Student: What is the target, and where does the binder sit?

Tutor: It is a ferredoxin from Oxalobacteraceae, or possibly one domain of it. The binder, a nanobody, sits on a helical surface rich in acidic side chains. Every structure and every verdict on binding here comes from computation, not measurement.

Student: The target sequence is: MQATQLRDRFNQVEQCIDNAAQMCEMSSDVPDRLRTCLTELEQESDHAIQAAEQGQAQEQIRQCVSKLEKIGDRAMQACSQSDYIDVQLQNAVRQARKAISSLKQQLH

The starting nanobody is: QLQLVESGGGLVQAGGSMRLSCAASGTISSYPMGWHRQAPGKQRELVAKIRRDITSYDDSVKGRFTISRDNTKNTVYLQMNSLKVEDTAVYYCAASVRILSPPAYWGQGTQVTVSS

Backbone model:
């Protein structure tokens, strides 16, 4: 995958993560576990974009995406463990997880 | 270190409009920027936030307030329409490293007073 294409795909993932983070910030009664996961997703998305822009090896890029996937899975678990999470926030988390899965599949 | 200075506050009648400005001492294009307010005897609350083209608003101001930014002037704006007495507060500009991080930089605030 070309470095430019990789950056564009990470930017798409970042947009989904940012949308979920903004939904989290505007929601009342967000579980600490979910808030922590979304904070970690923001941080790791920034790291992954930097790695892609620096042209790091494909294995290092796969490791970044694997880390994003693990955090996304924990975010989904946090959503399922609480009955009080706003539906729009749950949907935003689901979309971020889907975007990460799509990126992982594209990396082969 | 980023410095933020608010301006544009003052006295306005209910139903009126006001625009707040927040001038930054440096580049703001990478920061989530927000407006917070604190009414007397209440906790400071987030009013609006912007990162790139994505904006979000507290339900109490949705449809009445608009946050925007001009990256070439390093300035963030809050356009406030259909003002209510309940909007009376000190309004603060803030910048965060990430959307969910606590603000790292705060302005000194500008008073908005809405009279009936």

Numbering runs sequentially along each chain, not by an antibody scheme. The first candidate has glycine in place of Ile54, a CDR2 residue resting against the target's Gln22. How does it compare with the parent sequence, meaning the best so far?

Tutor: It comes out behind in the prediction, with no reliable pose. Removing the side chain may cost packing and loosen the loop.

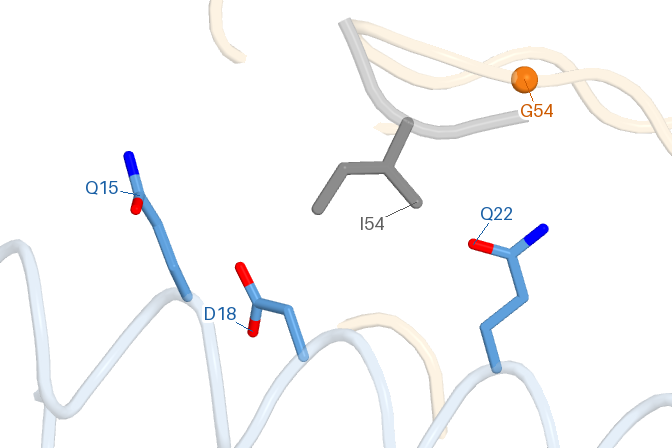
Glycine in place of Ile54 near target Gln15, Asp18 and Gln22, with the old residue gray, the new orange and the target's blue. These views use one predicted model apiece and draw its polar contacts as dashes; the text goes by what most predictions agree on, which may be fewer bonds.

Student: What about aspartate in place of Lys49, in CDR2, which grazes target Gln22 and Glu25?

Tutor: Predicted affinity is far lower, and no dependable pose emerges. A negative charge beside the target's Glu25 is probably repelled.

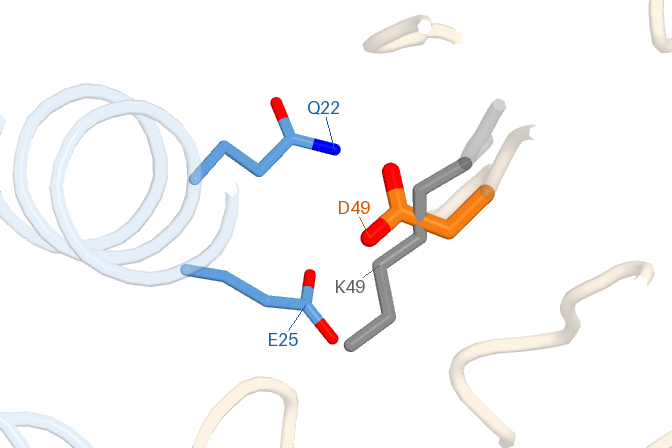
Aspartate in place of Lys49, with target Gln22 and Glu25.

Student: Next come histidine in place of Lys49, valine in place of Tyr57 and tyrosine in place of Ile99. Tyr57 brushes target Met26. Ile99, in CDR3, contacts target Asp18, Ala21, Gln22 and Glu42, with a backbone hydrogen bond to Glu42.

Tutor: The predicted effect is strongly negative, and the pose is uncertain. Tyrosine may be too bulky there, but no mutation can be blamed individually.

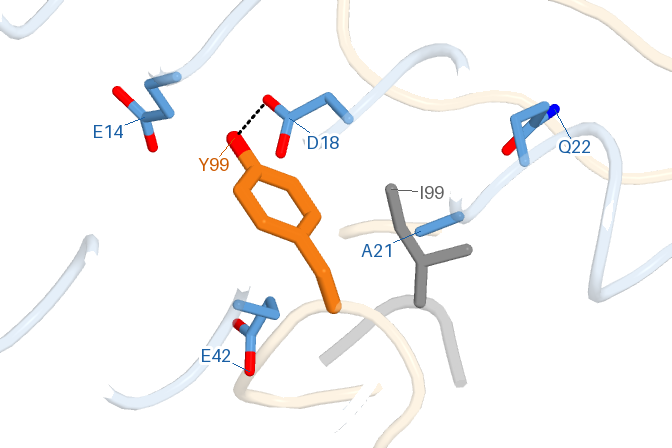
Tyrosine in place of Ile99, with target Glu14, Asp18, Ala21, Gln22 and Glu42.

Student: And asparagine in place of Ile54, against the target's Gln22?

Tutor: That comes out ahead in the prediction and becomes the parent sequence. Asn54 hydrogen-bonds to the backbone of target Gln15, while its own backbone bonds to Gln22. These bonds plausibly anchor the loop.

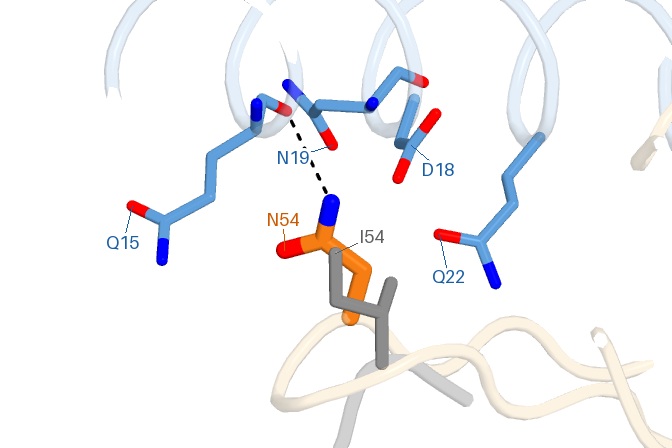
Asparagine in place of Ile54, with target Gln15, Asp18, Asn19 and Gln22.

Student: Now take histidine in place of Arg51, tyrosine in place of Arg52 and methionine in place of Leu100. Both CDR2 arginines form salt bridges with target Glu14, and Arg51 also with Asp18. Leu100, in CDR3, nestles against target Ala21, Cys24, Glu25 and Leu38, its backbone bonding to Glu42.

Tutor: This candidate is predicted to bind far more weakly and has no trustworthy pose. Lost charge pairing could be responsible, though methionine's share cannot be separated out.

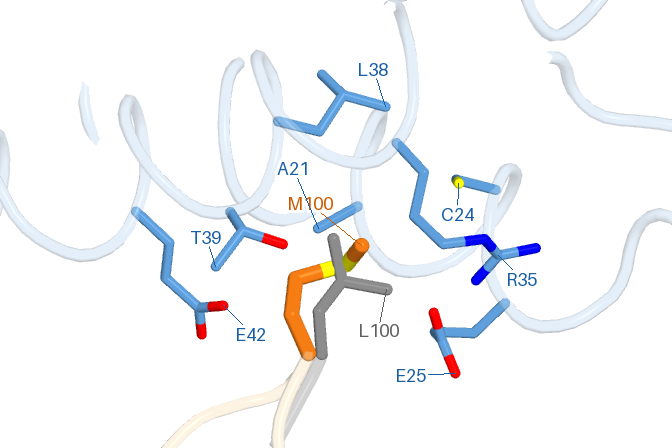
Methionine in place of Leu100, with target residues including Ala21, Cys24, Glu25 and Leu38.

Student: What of alanine in place of Pro32, isoleucine in place of Asn54 and phenylalanine in place of Arg98? Pro32, in CDR1, has no lasting contact, and Asn54 bonds to target Gln15 and Gln22. Arg98, in CDR3, lies against target Glu42 and Gln43 and forms a salt bridge with Asp46.

Tutor: Predicted affinity is far higher, and all three enter the parent sequence. Ala32 makes no lasting contact either. Ile54 meets target Asn19 and Gln22, keeping the backbone bond, and the binder's Ser56 gains hydrogen bonds to Gln22. Phe98 covers target Glu42, Gln43 and Asp46. Its ring's packing may outweigh the salt bridge, or losing proline may relax CDR1, but the credit belongs to the combination.

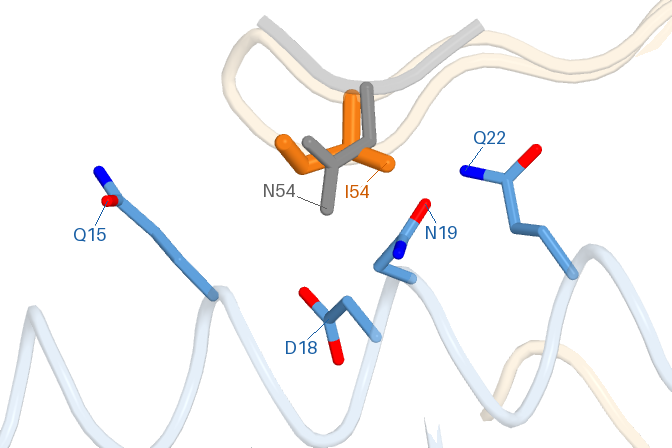
Isoleucine in place of Asn54, with target Gln15, Asp18, Asn19 and Gln22.

Student: How does arginine fare in place of Leu100, among target Ala21, Cys24, Glu25 and Leu38?

Tutor: It falls far behind in the prediction, without a credible pose. Despite the acidic surroundings, this patch is largely nonpolar and probably cannot accommodate a long, charged side chain.

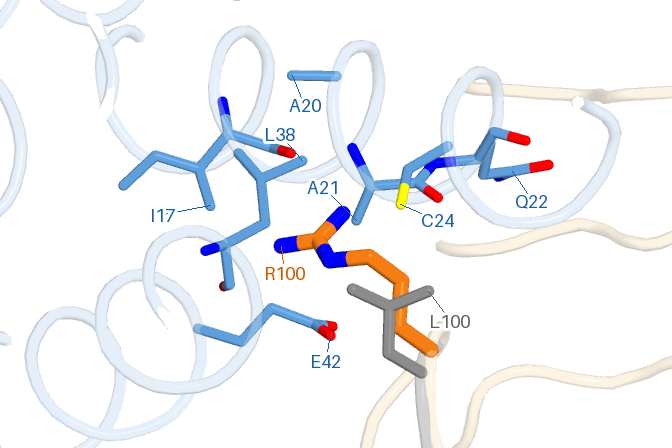
Arginine in place of Leu100, laid onto the parent sequence's pose, with target residues including Ala21, Cys24, Leu38 and Glu42.

Student: And serine in place of Leu100, on that same patch?

Tutor: The predicted effect is strongly negative. Ser100 hydrogen-bonds to target Thr39 and Glu42, but leucine's packing disappears, as does that of binder Lys49 against target Glu25 and binder Ile54 against target Asn19. Polar bonds apparently cannot replace the hydrophobic fit.

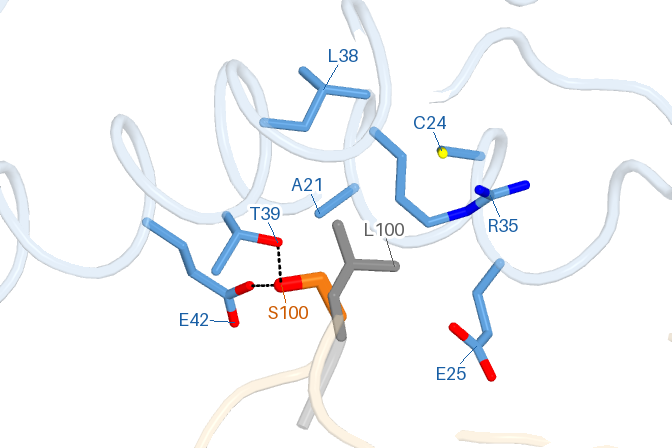
Serine in place of Leu100, with target residues including Ala21, Leu38, Thr39 and Glu42.

Student: Next is valine in place of Ile99, which now touches target Asp18, Ala21 and Gln22.

Tutor: This is predicted to bind more tightly and becomes the parent sequence. Val99 leaves target Asp18 but keeps Ala21, Gln22 and the backbone bond to Glu42. The binder's Arg52 gains a salt bridge with target Asp18, while Arg51 loses its bridge with target Glu14. The smaller side chain may let its neighbors settle better.

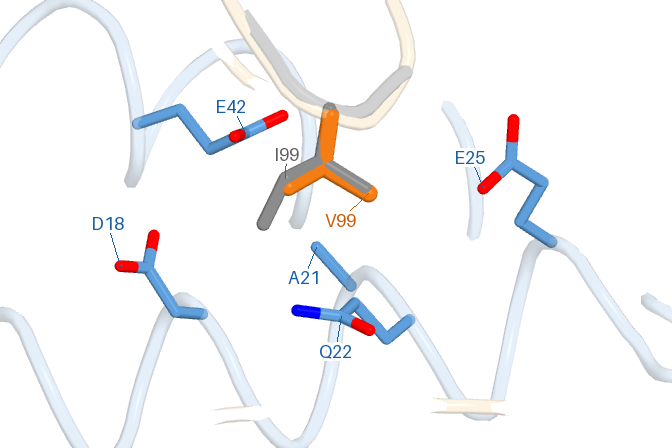
Valine in place of Ile99, with target Asp18, Ala21, Gln22, Glu25 and Glu42.

Student: Consider proline in place of Val97, glycine in place of Phe98 and isoleucine in place of Val99. Val97 has no persistent contact, Phe98 covers target Glu42, Gln43 and Asp46, and Val99 meets target Ala21 and Gln22.

Tutor: Predicted affinity is much lower. Pro97 and Gly98 only skim the target, while Ile99 contacts its Asp18, Ala21 and Glu25. The binder's Arg51 gains salt bridges, but framework Leu46 loses target Glu25 and Met26. Losing the ring and reshaping the loop are plausible, inseparable causes.

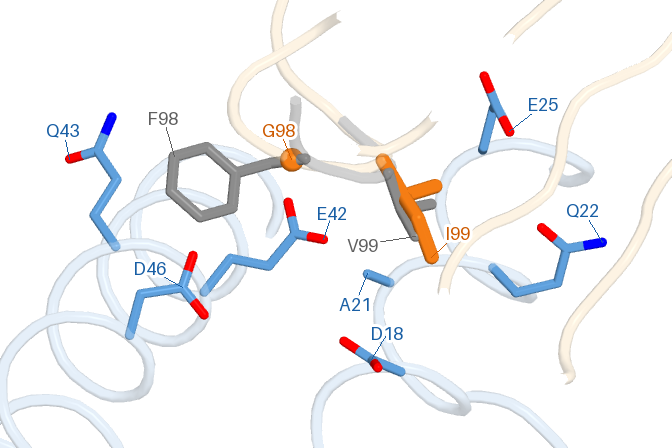
Isoleucine in place of Val99 and glycine in place of Phe98, with target residues including Ala21, Glu42, Gln43 and Asp46.

Student: What about histidine in place of Arg52, which pairs with target Glu14 and Asp18?

Tutor: The prediction is about level, so the parent sequence stays. His52 leans on Glu14 and hydrogen-bonds to Asp18, suggesting that those salt bridges are dispensable.

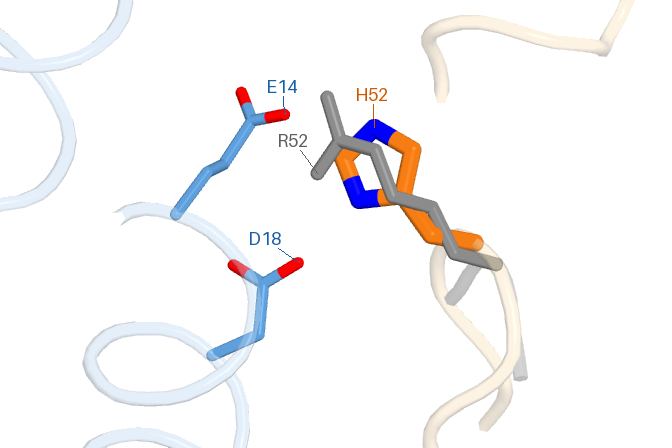
Histidine in place of Arg52, with target Glu14 and Asp18.

Student: And lysine in place of Arg52, facing the same acids?

Tutor: Predicted affinity hardly moves, and arginine stays. Lys52 bridges to target Glu14, while the binder's Arg51 trades target Glu42 for Glu14. The charges seem able to swap partners cheaply.

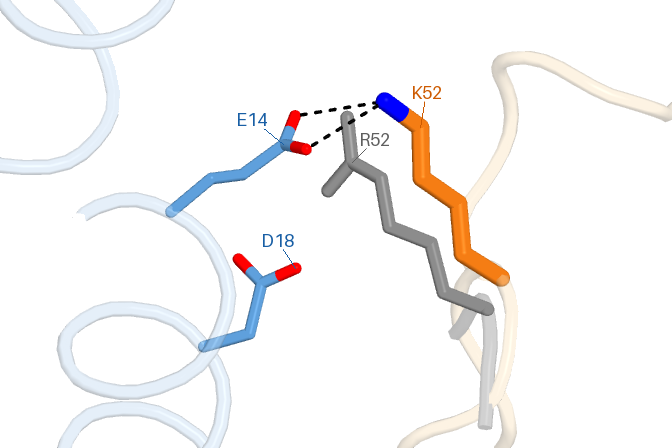
Lysine in place of Arg52, with target Glu14 and Asp18.

Student: Now tyrosine in place of Ser56, the CDR2 residue that hydrogen-bonds to target Gln22 and touches Met26?

Tutor: It comes out far behind in the prediction. Tyr56 lies against target Gln22, Met23 and Met26, but the hydrogen bonds vanish, and binder Lys49 and Ile54 lose some packing. The ring probably crowds a close fit.

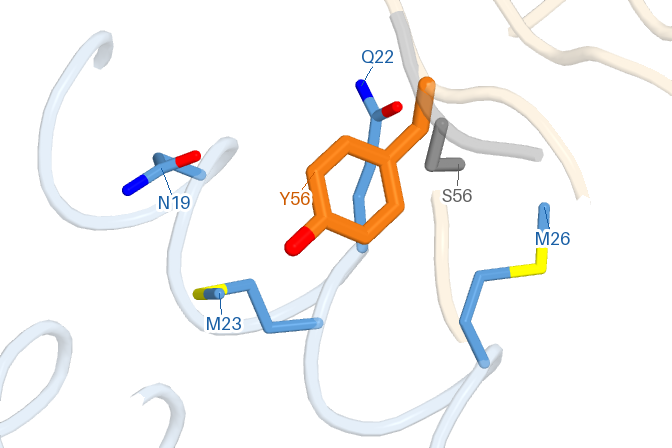
Tyrosine in place of Ser56, with target Asn19, Gln22, Met23 and Met26.

Student: What happens with glycine in place of Arg52, the partner of target Glu14 and Asp18?

Tutor: The predicted effect is roughly neutral, leaving the parent sequence unchanged. Gly52 holds no stable contact, so this side chain apparently contributes little.

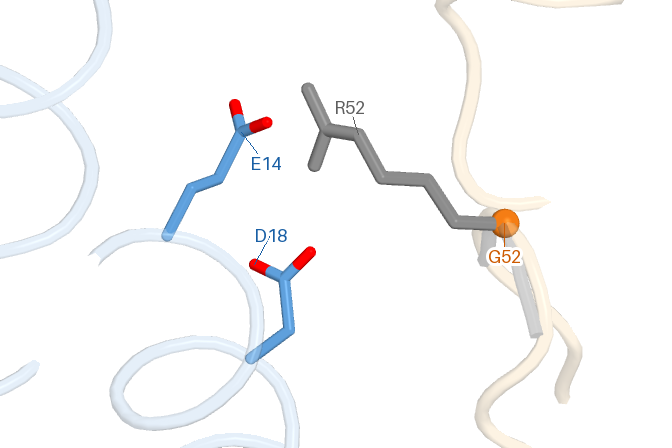
Glycine in place of Arg52, with target Glu14 and Asp18.

Student: Another candidate has aspartate in place of Ser29, glycine in place of Ile54 and arginine in place of Phe98. Ser29, in CDR1, has no regular contact. Ile54 touches target Asp18, Asn19 and Gln22, and Phe98 touches target Glu42, Gln43 and Asp46.

Tutor: It is predicted to bind much more weakly. Asp29 stays unengaged and Arg98 bridges to target Asp46, but Gly54 keeps only its backbone bond, and binder Ser56 loses its bonds to target Gln22. Extra salt bridges, including those from binder Arg51, seemingly cannot offset the combined losses.

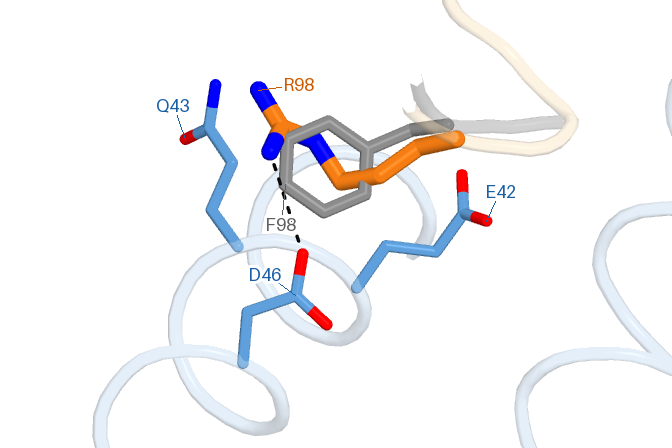
Arginine in place of Phe98, with target Glu42, Gln43 and Asp46.

Student: And aspartate in place of Leu100, beside target Ala21, Cys24, Glu25 and Leu38?

Tutor: Predicted affinity is far lower, with no convincing pose. Aspartate likely sacrifices hydrophobic packing while repelling the target's Glu25 and Glu42.

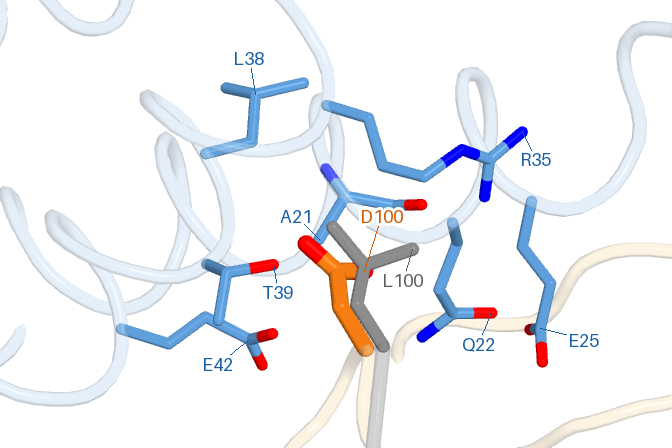
Aspartate in place of Leu100, laid onto the parent sequence's pose, with target residues including Ala21, Glu25, Leu38 and Glu42.

Student: What about asparagine in place of Arg52, with glycine in place of both Ile54 and Phe98? The old residues reach target Glu14 and Asp18, the area around Gln22, and the area around Gln43, respectively.

Tutor: The predicted effect is strongly negative. The binder shifts: Asn52 bonds to target Asp18, Gly54 disengages and Gly98 merely grazes target Glu42. Binder Val97 and Leu100 find new contacts, but Leu46 and Lys49 lose packing. Since position 52 tolerates other changes, the glycines are the likelier cause.

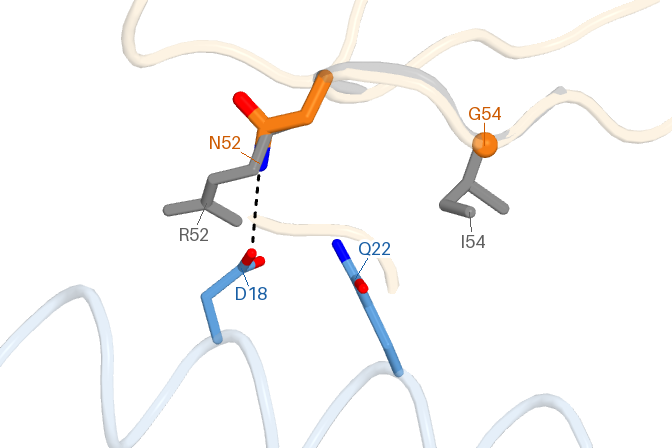
Glycine in place of Ile54 and asparagine in place of Arg52, with the old binder laid onto the new pose near target Asp18 and Gln22.

Student: And phenylalanine in place of Tyr57, in CDR2, which brushes target Met26?

Tutor: It comes out about even in the prediction, so tyrosine stays. Phe57 touches Met26 just as lightly, suggesting that the hydroxyl matters little.

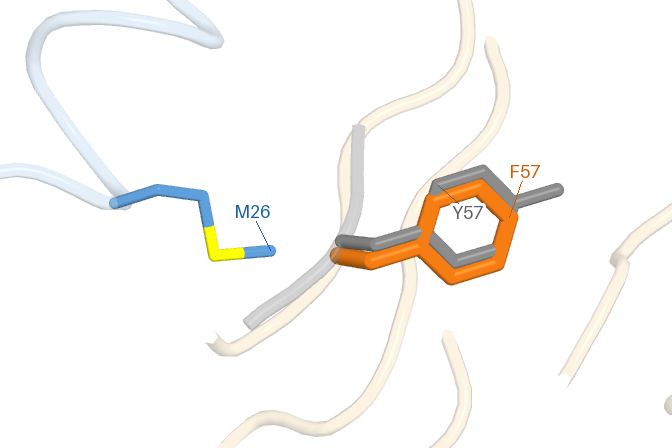
Phenylalanine in place of Tyr57, with target Met26.

Student: Which candidate is best overall?

Tutor: The one with alanine in place of Pro32, phenylalanine in place of Arg98 and valine in place of Ile99. It is predicted to bind far more tightly than the start, with a confidently modelled interface.

Its sequence is: QLQLVESGGGLVQAGGSMRLSCAASGTISSYAMGWHRQAPGKQRELVAKIRRDITSYDDSVKGRFTISRDNTKNTVYLQMNSLKVEDTAVYYCAASVFVLSPPAYWGQGTQVTVSS

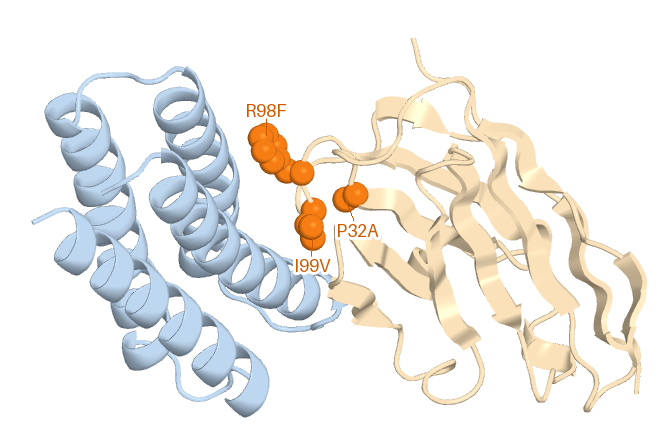
The final complex, with the target pale blue, the binder pale orange and side chains that differ from the start as orange spheres.

Student: So what does this target want from a binder?

Tutor: Despite its acidity, the predictions favor a hydrophobic CDR3. That means Leu100 against target Ala21, Cys24, Glu25 and Leu38, compact Val99 beside it, and backbone bonds from both to target Glu42. Phe98 appears helpful too, though it never changes alone.

In CDR2, they favor small, hydrogen-bonding Ser56 and either isoleucine or asparagine at 54, both positions engaging target Gln22. Positive Lys49 suits target Glu25, with framework Leu46 packing alongside. Arg51 pairs with target Asp18 and Glu42, although its contribution is never isolated. Binder position 52 is permissive, and 57 accepts phenylalanine.

The predictions argue against aspartate at binder position 49, charged or small polar residues at 100, a bulky ring at 56, and glycine at 54 or, less certainly, 98.